Client: The target is the DUF4446 domain-containing protein from Parcubacteria group.
Target sequence: MISFFNQNKKSPAAVSKESVKRIEQLEKKVLELSTRLEKLQLGMKKALVKVGVVRFNPFHETGGDQSFAIALLDEYNTGFVLMSHYMKDHNRVYAKPVVKGVSEYMLSEEEKEAMRKAMNPVRNSQE
Starting minibinder, 82 residues: GRIERLASRLESIIARHLPDDDENTLLAIYAGVVARALLRARASDDDDDEEELRRDLKEYLEELGLKFEYDPDTGIVEVSNQ

A model of the two together, with the target as the first chain:
Amino acid sequence: MISFFNQNKKSPAAVSKESVKRIEQLEKKVLELSTRLEKLQLGMKKALVKVGVVRFNPFHETGGDQSFAIALLDEYNTGFVLMSHYMKDHNRVYAKPVVKGVSEYMLSEEEKEAMRKAMNPVRNSQE
Amino acid sequence: GRIERLASRLESIIARHLPDDDENTLLAIYAGVVARALLRARASDDDDDEEELRRDLKEYLEELGLKFEYDPDTGIVEVSNQ
């Protein structure tokens, strides 16, 4: 399975024994990784339930606000902030850890705003 | 596949807030899944487990055509298309 979503690729019997073994090994590795990720996710107390999102256009280019910062935190404000830099054909996403509301690295203004939004739960008390 | 099932929880959170279903959204989902896994491993203070997980995640992402970088001193994750 070289293409992650290509489920219909079954090689004919002419496929070498080495190719079959490689496919089986990749499938085993995917299962192992999946099991480890699931175990870690299940071990986390309550999912990341506090979300803050900021969309922006850092260069004021056409195409709207394609960059974003997303803070994803648990009840203790521990989690991470995602920052996406969309640059023509070059997409990069950074994830910075946050522990109890603090990041080891300086956050951009958009990341800080995403953090503020996540830590201030959705409230209508000001109505 | 099985990776898609593991990504589904973070996918729903991220996709609700990123209206475009494009490569940038997919990168954010992968980065979030990877960051969550490594954050947990880092919190366990088991350096061998963290490094093994990093290697596994690197291999997985590279098979998808994605570049993965991780700084164990800071915990910062970078995922990009190549």
The structures and the binding outcomes discussed here are all computed by a prediction model; none is measured.

Client: The first round makes I3L + E52W. In the binder, I3 on helix 1 lightly meets the target's V30 and S34, and E52 on helix 3 lightly meets the target's R36. What happens?

Consultant: The pair is expected to be a weaker binder, so the start remains the current lead. L3 now reaches the target's L37 and W52 rests against R36, while the binder's L53 loses its own contact with R36. That loss is the only visible cost, and the contacts don't really explain the result.

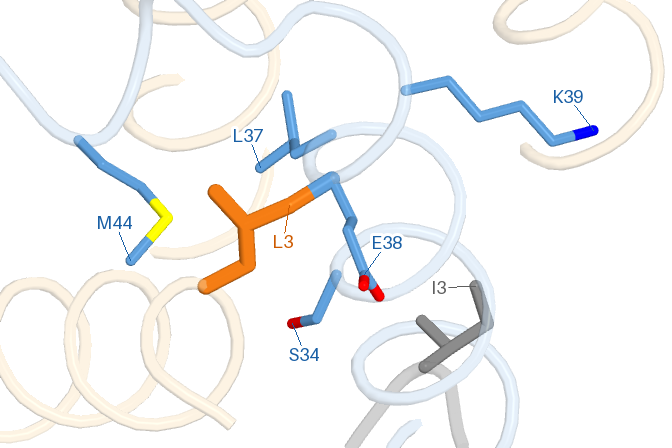
Close-up of I3L, with the old binder side chain in gray, the new one in orange, and the target's S34, L37, E38, K39 and M44 in blue. In every panel, a dashed line is a polar contact in that particular model; only those that persist from model to model count as bonds in the text.

Client: Next, from the same lead, G32S + V77L. G32 is on helix 2, close to the target's F80 and L82. V77 is on strand 2, paired backbone to backbone with the target's A95.

Consultant: The predicted effect is negative, and neither substitution is kept. S32 makes firmer contact with F80, and L77 keeps the backbone pairing while its side chain touches A95. Contacts are gained rather than lost, so they don't account for the drop.

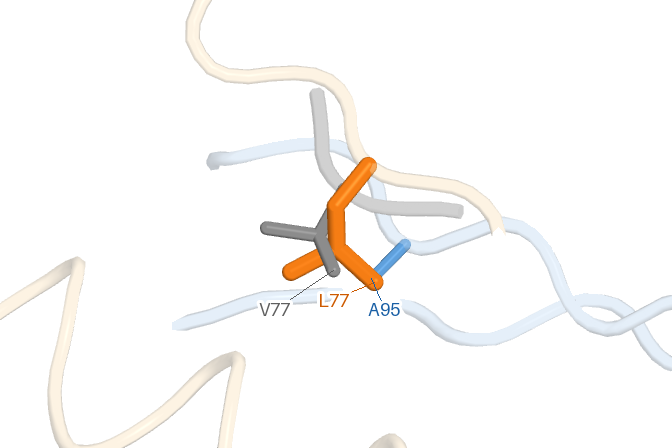
Close-up of V77L beside the target's A95.

Client: Then R42E + L53K. What do those two residues do beforehand?

Consultant: R42, on helix 2, has no lasting contact with the target. L53, on helix 3, lies against the target's R36. Together the substitutions are predicted to weaken binding severely, and the lead stands. The model can't place either new side chain reliably. One likely problem is that K53 brings a positive charge towards R36, which is also positive, but the pair can't be separated.

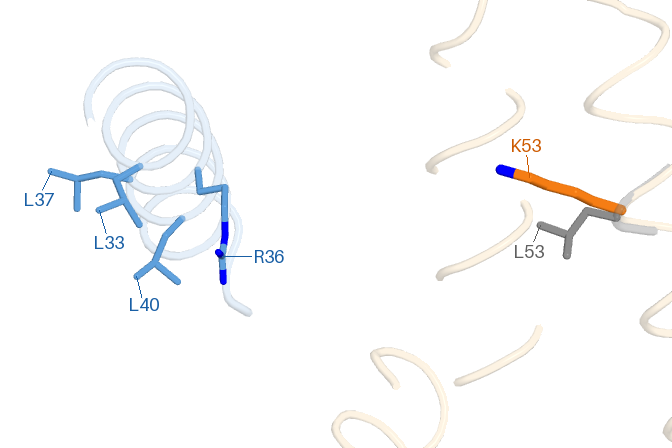
Close-up of L53K with the target's L33, R36, L37 and L40.

Client: And L6F + L39K? L6 on helix 1 touches the target's S34, L37 and E38; L39 on helix 2 touches the target's G79.

Consultant: This version is much less likely to bind, by the model, and it is dropped. Neither F6 nor K39 has a dependable position. Exchanging a nonpolar leucine for a charged lysine at 39 may be part of the trouble, though F6 could equally be to blame.

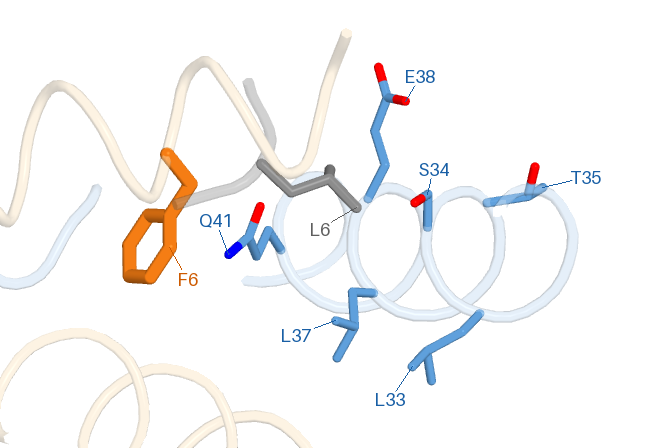
Close-up of L6F, the variant laid onto the earlier design's pose, with the target's L33, S34, T35, L37, E38 and Q41.

Client: The next round returns to two positions already seen, with I3R + V77A. I3 still has its light touch on the target's V30 and S34, and V77 its backbone pairing with A95.

Consultant: It underperforms the lead in silico, so I3 and V77 stay. R3 finds no steady partner on the target, so its charge probably goes unanswered. A77 keeps the backbone pairing, as L77 does, so that pairing alone doesn't secure a good prediction.

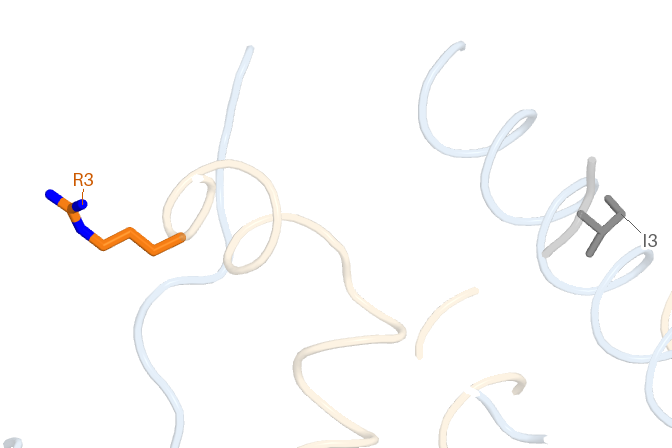
Close-up of I3R, the old binder laid onto the new pose, with no target residue close enough to be drawn.

Client: What about R40W + V79F? R40 on helix 2 contacts the target's L40, G43 and M44, and V79 on strand 2 pairs through its backbone with the target's V93.

Consultant: The model expects a weaker binder, and the lead is unchanged. F79 keeps the backbone pairing, but W40 holds no steady contact. The binder also shifts: its L10 gains the target's F80, while L6 loses L37, L27 loses N91 and L53 loses R36. The lost contacts probably outweigh the gain.

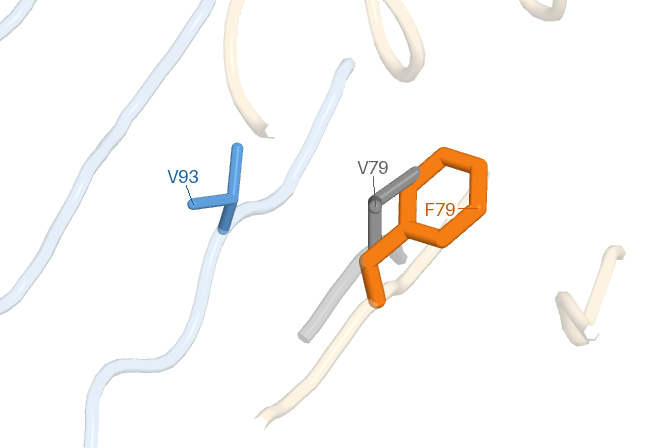
Close-up of V79F beside the target's V93.

Client: Now G32W + E78Y. G32 sits near the target's F80 and L82. E78, on strand 2, forms a salt bridge with the target's R92 and touches Y94.

Consultant: Predicted binding falls sharply, and both substitutions are discarded. Neither aromatic side chain is placed with confidence. Tyrosine can't replace glutamate's negative charge opposite R92, which is a plausible cost, but W32 arrives at the same time and may matter as much.

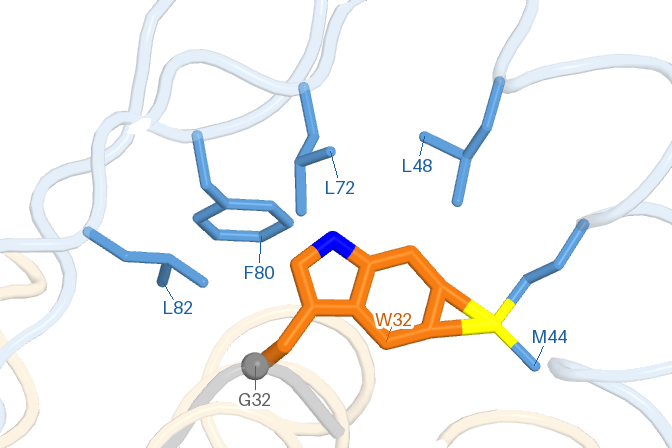
Close-up of G32W with the target's M44, L48, L72, F80 and L82.

Client: R42Y + D56N follows. R42 still has no lasting target contact; D56 on helix 3 forms a salt bridge with the target's K29.

Consultant: This too is predicted to be a far weaker binder, and the lead holds. The new side chains have no trustworthy placement. Asparagine is neutral, so the charge attraction to K29 is lost, which may contribute. Position 42 has now been changed in two poor pairs, but neither isolates it.

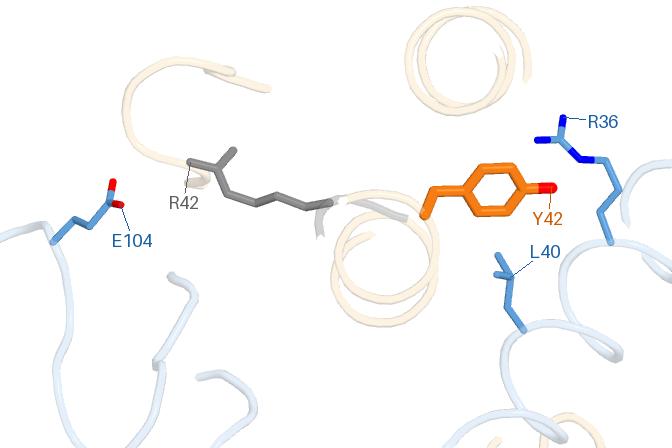
Close-up of R42Y, the variant laid onto the earlier design's pose, with the target's R36, L40 and E104.

Client: E52D + I76V is a gentler pair. E52 grazes the target's R36, and I76 on strand 2 contacts the target's K96 and Y105.

Consultant: The prediction is essentially level with the lead, so the substitutions aren't carried forward. V76 keeps both contacts, as a similar nonpolar side chain might, while D52 has no steady one. In a shifted pose, the binder's I13 gains the target's V51, but L6 loses L37 and R40 loses L40.

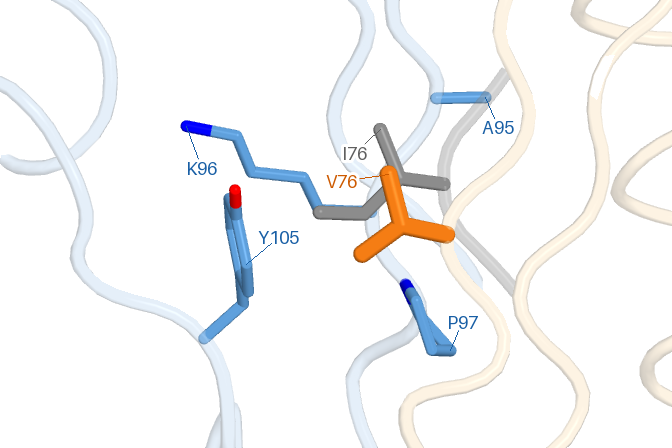
Close-up of I76V with the target's A95, K96, P97 and Y105.

Client: Next is E4D + E52P. E4 on helix 1 has no steady target contact, and E52 has only its light one with R36.

Consultant: No real change is predicted, and the lead stays as it is. D4 and P52 both lack steady contacts. The pose shifts, so that I13 meets the target's V51 and N24 meets Y86, while L6, R40 and L53 lose L37, L40 and R36. Gains and losses may simply offset each other.

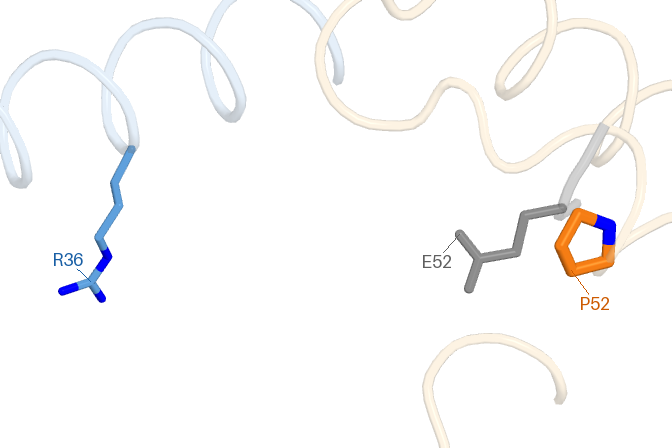
Close-up of E52P with the target's R36.

Client: I3M + L18M puts methionine in two places. I3 has its light contacts with the target's V30 and S34; L18, in the loop after helix 1, touches F68 and I70.

Consultant: Predicted binding is about the same, and neither methionine is adopted. M3 contacts S34, and M18 keeps F68 but not I70. The pose moves again: R9 hydrogen-bonds to the backbone of the target's L48, L10 reaches L72 and I13 reaches V51, while L6, R40 and L53 lose L37, L40 and R36. Methionine is nonpolar too, which may be why the pair is tolerated.

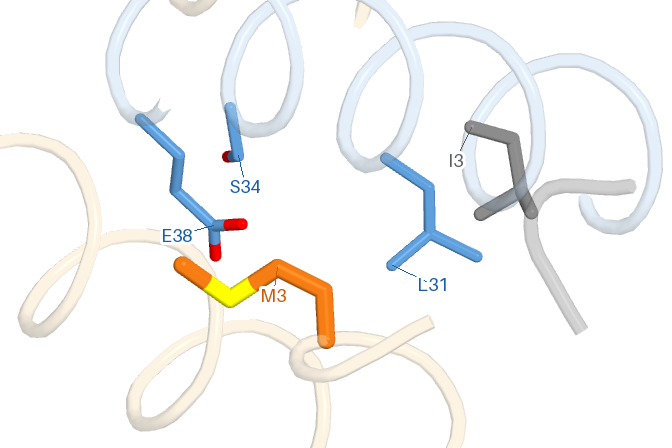
Close-up of I3M, the old binder laid onto the new pose, with the target's L31, S34 and E38.

Client: Still from the starting design, R9E + A15L. Both residues are on helix 1; R9 contacts the target's Q41, and A15 has no steady target contact.

Consultant: The pair is predicted to strengthen binding, and both substitutions carry forward in a new current lead. E9 sits lightly by the target's A47 and L48, and L15 makes no steady contact. Elsewhere L10 gains F80, I13 gains V51 and N24 gains N91, though N24 loses its hydrogen bond to the backbone of Q66. A negative charge may suit this lysine-rich stretch of the target, but L15's share is unknown.

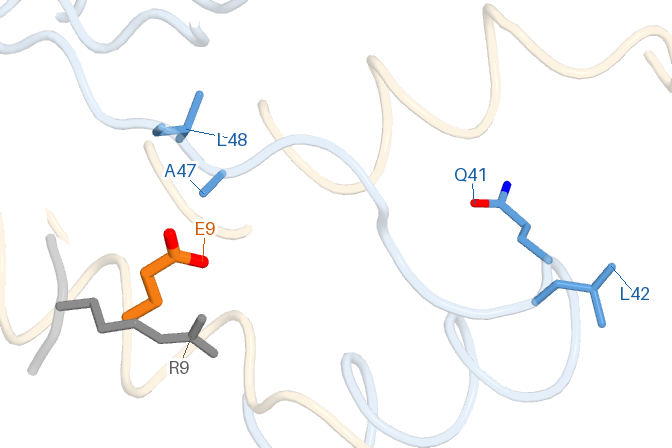
Close-up of R9E with the target's Q41, L42, A47 and L48.

Client: From that lead, L10I + L27K. L10 on helix 1 contacts the target's F80, and L27 on helix 2 contacts N91 and V93.

Consultant: The predicted effect is positive, so I10 and K27 join the current lead. K27 still lies against V93 and now hydrogen-bonds to the backbone of N91, a polar contact leucine can't make. I10 has only light contact with L48 and F80. The pose shifts, and I13, R36 and L39 lose V51, F80 and G79. The new hydrogen bond may help, but the gain belongs to the pair.

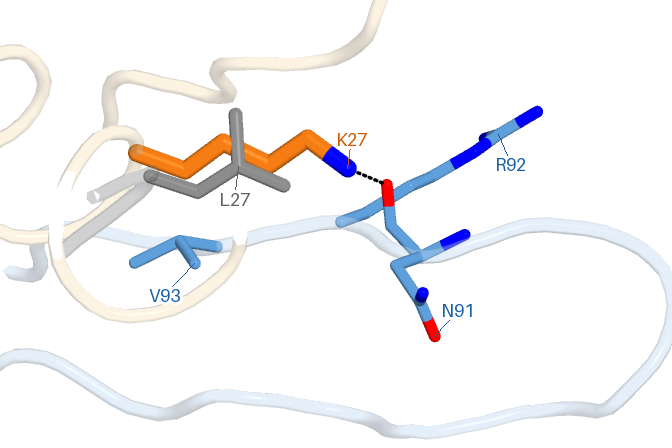
Close-up of L27K with the target's N91, R92 and V93.

Client: Now N24Q + A35Y, both on helix 2. N24 touches the target's F68 and N91; A35 touches F80.

Consultant: It is expected to be a much weaker binder, and the lead stays put. Yet Q24 keeps both contacts and adds a hydrogen bond to S84, while Y35 reaches F80, A95 and P97. On contacts alone this looks like an improvement, so they don't explain the prediction.

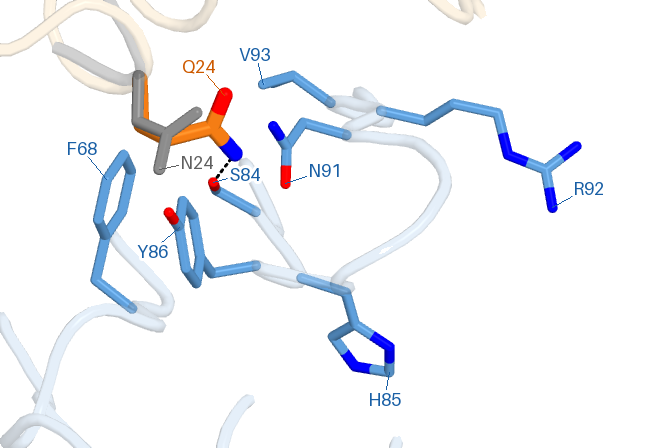
Close-up of N24Q with the target's F68, S84, H85, Y86, N91, R92 and V93.

Client: L18M returns, this time with A28S. L18 and A28, the latter on helix 2, both touch the target's F68.

Consultant: The model makes this far less likely to bind, and L18 and A28 are retained. M18 touches R55 and F68, but S28 loses F68 and only brushes V93, and N24 loses N91. A polar serine probably suits the aromatic F68 less well than alanine does. L18M was tolerated alongside I3M, which casts some suspicion on A28S, although that was in an earlier lead.

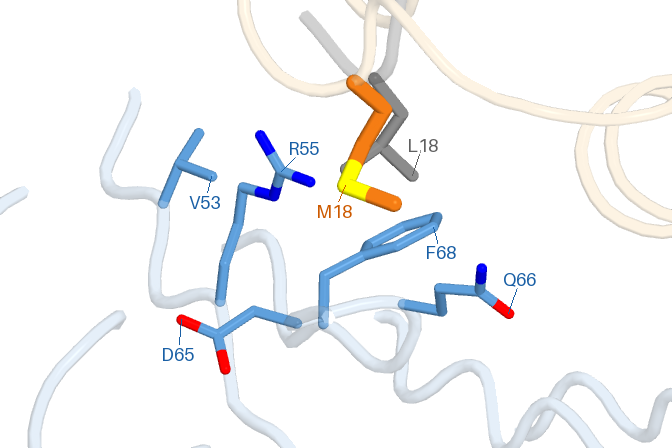
Close-up of L18M with the target's V53, R55, D65, Q66 and F68.

Client: E11G + R36M is next. E11 on helix 1 has no steady target contact. R36 on helix 2 hydrogen-bonds to the backbone of the target's K46 and touches L48.

Consultant: The pair outperforms the lead in silico and replaces it. M36 gives up the old contacts and settles against G79 and F80. E9 now hydrogen-bonds to the backbone of L48 and touches it, I10 also touches L48, and A35 loses F80. Nonpolar methionine probably suits F80 better than charged arginine. G11 still contacts nothing, so its part is unclear.

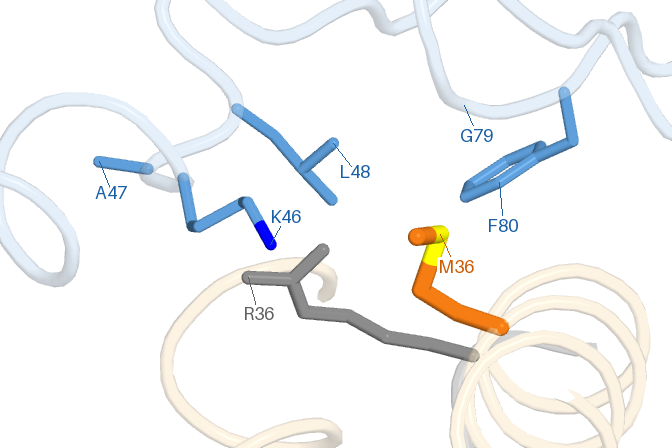
Close-up of R36M with the target's K46, A47, L48, G79 and F80.

Client: N24Q + A35Y is tried again on this lead. N24 now touches the target's N91, and A35 lightly meets F80 and A95.

Consultant: This time the pair is predicted to be on a par with the lead, so it isn't adopted. Q24 touches F68 and hydrogen-bonds to S84 and to the backbone of H90; Y35 contacts F80 and P97. K27, S80 and the backbone of D73 also gain contacts, with N91, N91 and Y105. Against that, E9 and I10 lose L48, which may cancel the gains. The same pair fares differently once the surrounding design changes.

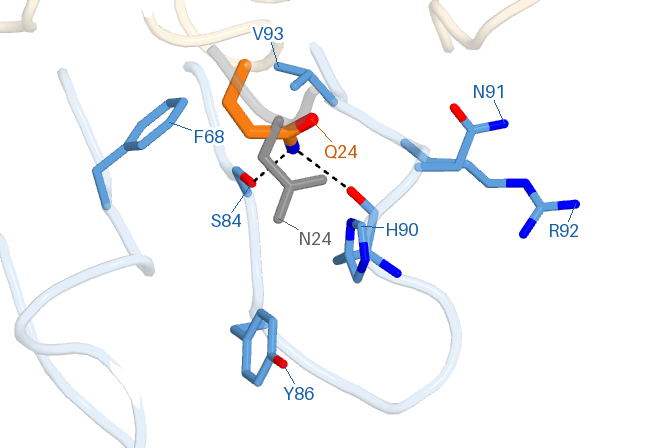
Close-up of N24Q with the target's F68, S84, Y86, H90, N91, R92 and V93.

Client: Which design is the overall best?

Consultant: The lead set by E11G + R36M. It carries R9E, L10I, E11G, A15L, L27K and R36M, and is predicted to be a far stronger binder than the start.
Final binder sequence: GRIERLASEIGSIILRHLPDDDENTLKAIYAGVVAMALLRARASDDDDDEEELRRDLKEYLEELGLKFEYDPDTGIVEVSNQ

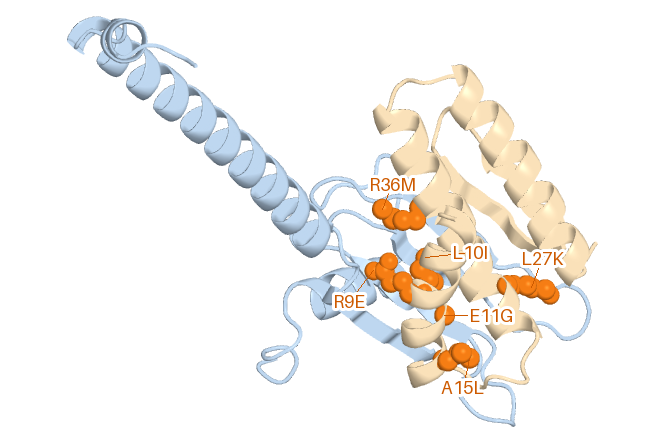
The whole final complex, with the target in pale blue, the binder in pale orange, and the side chains that differ from the start as orange spheres.

Client: So what does this target want from a binder?

Consultant: The predictions favor a nonpolar helical face with a few well-placed polar groups. On the binder, I10, I13, I14, L18, A28, A31 and M36 cover the target's L48, V51, F68, I70, L72, F80 and V93. These positions call for nonpolar side chains, small at 28, where serine appears in a much weaker pair.

Polar groups do best at the edges. E9 and K27 hydrogen-bond to the backbones of the target's L48 and N91, and E78 pairs its negative charge with R92. V77 and V79 line strand 2 up with A95 and V93. Both changes at 77, to leucine and to alanine, sit in weaker pairs, so valine is the safer choice there.

The predictions warn against lysine at 39 or 53, bulk at 32, and losing the negative charge at 56 or 78. Each warning rests on paired substitutions, so it is a suspicion rather than a proven rule. Changes at 52 to aspartate or proline, and I76V, look neutral in their pairs. N24Q + A35Y shows that a verdict can depend on the rest of the design, so a rejected pair may deserve another try when the lead changes.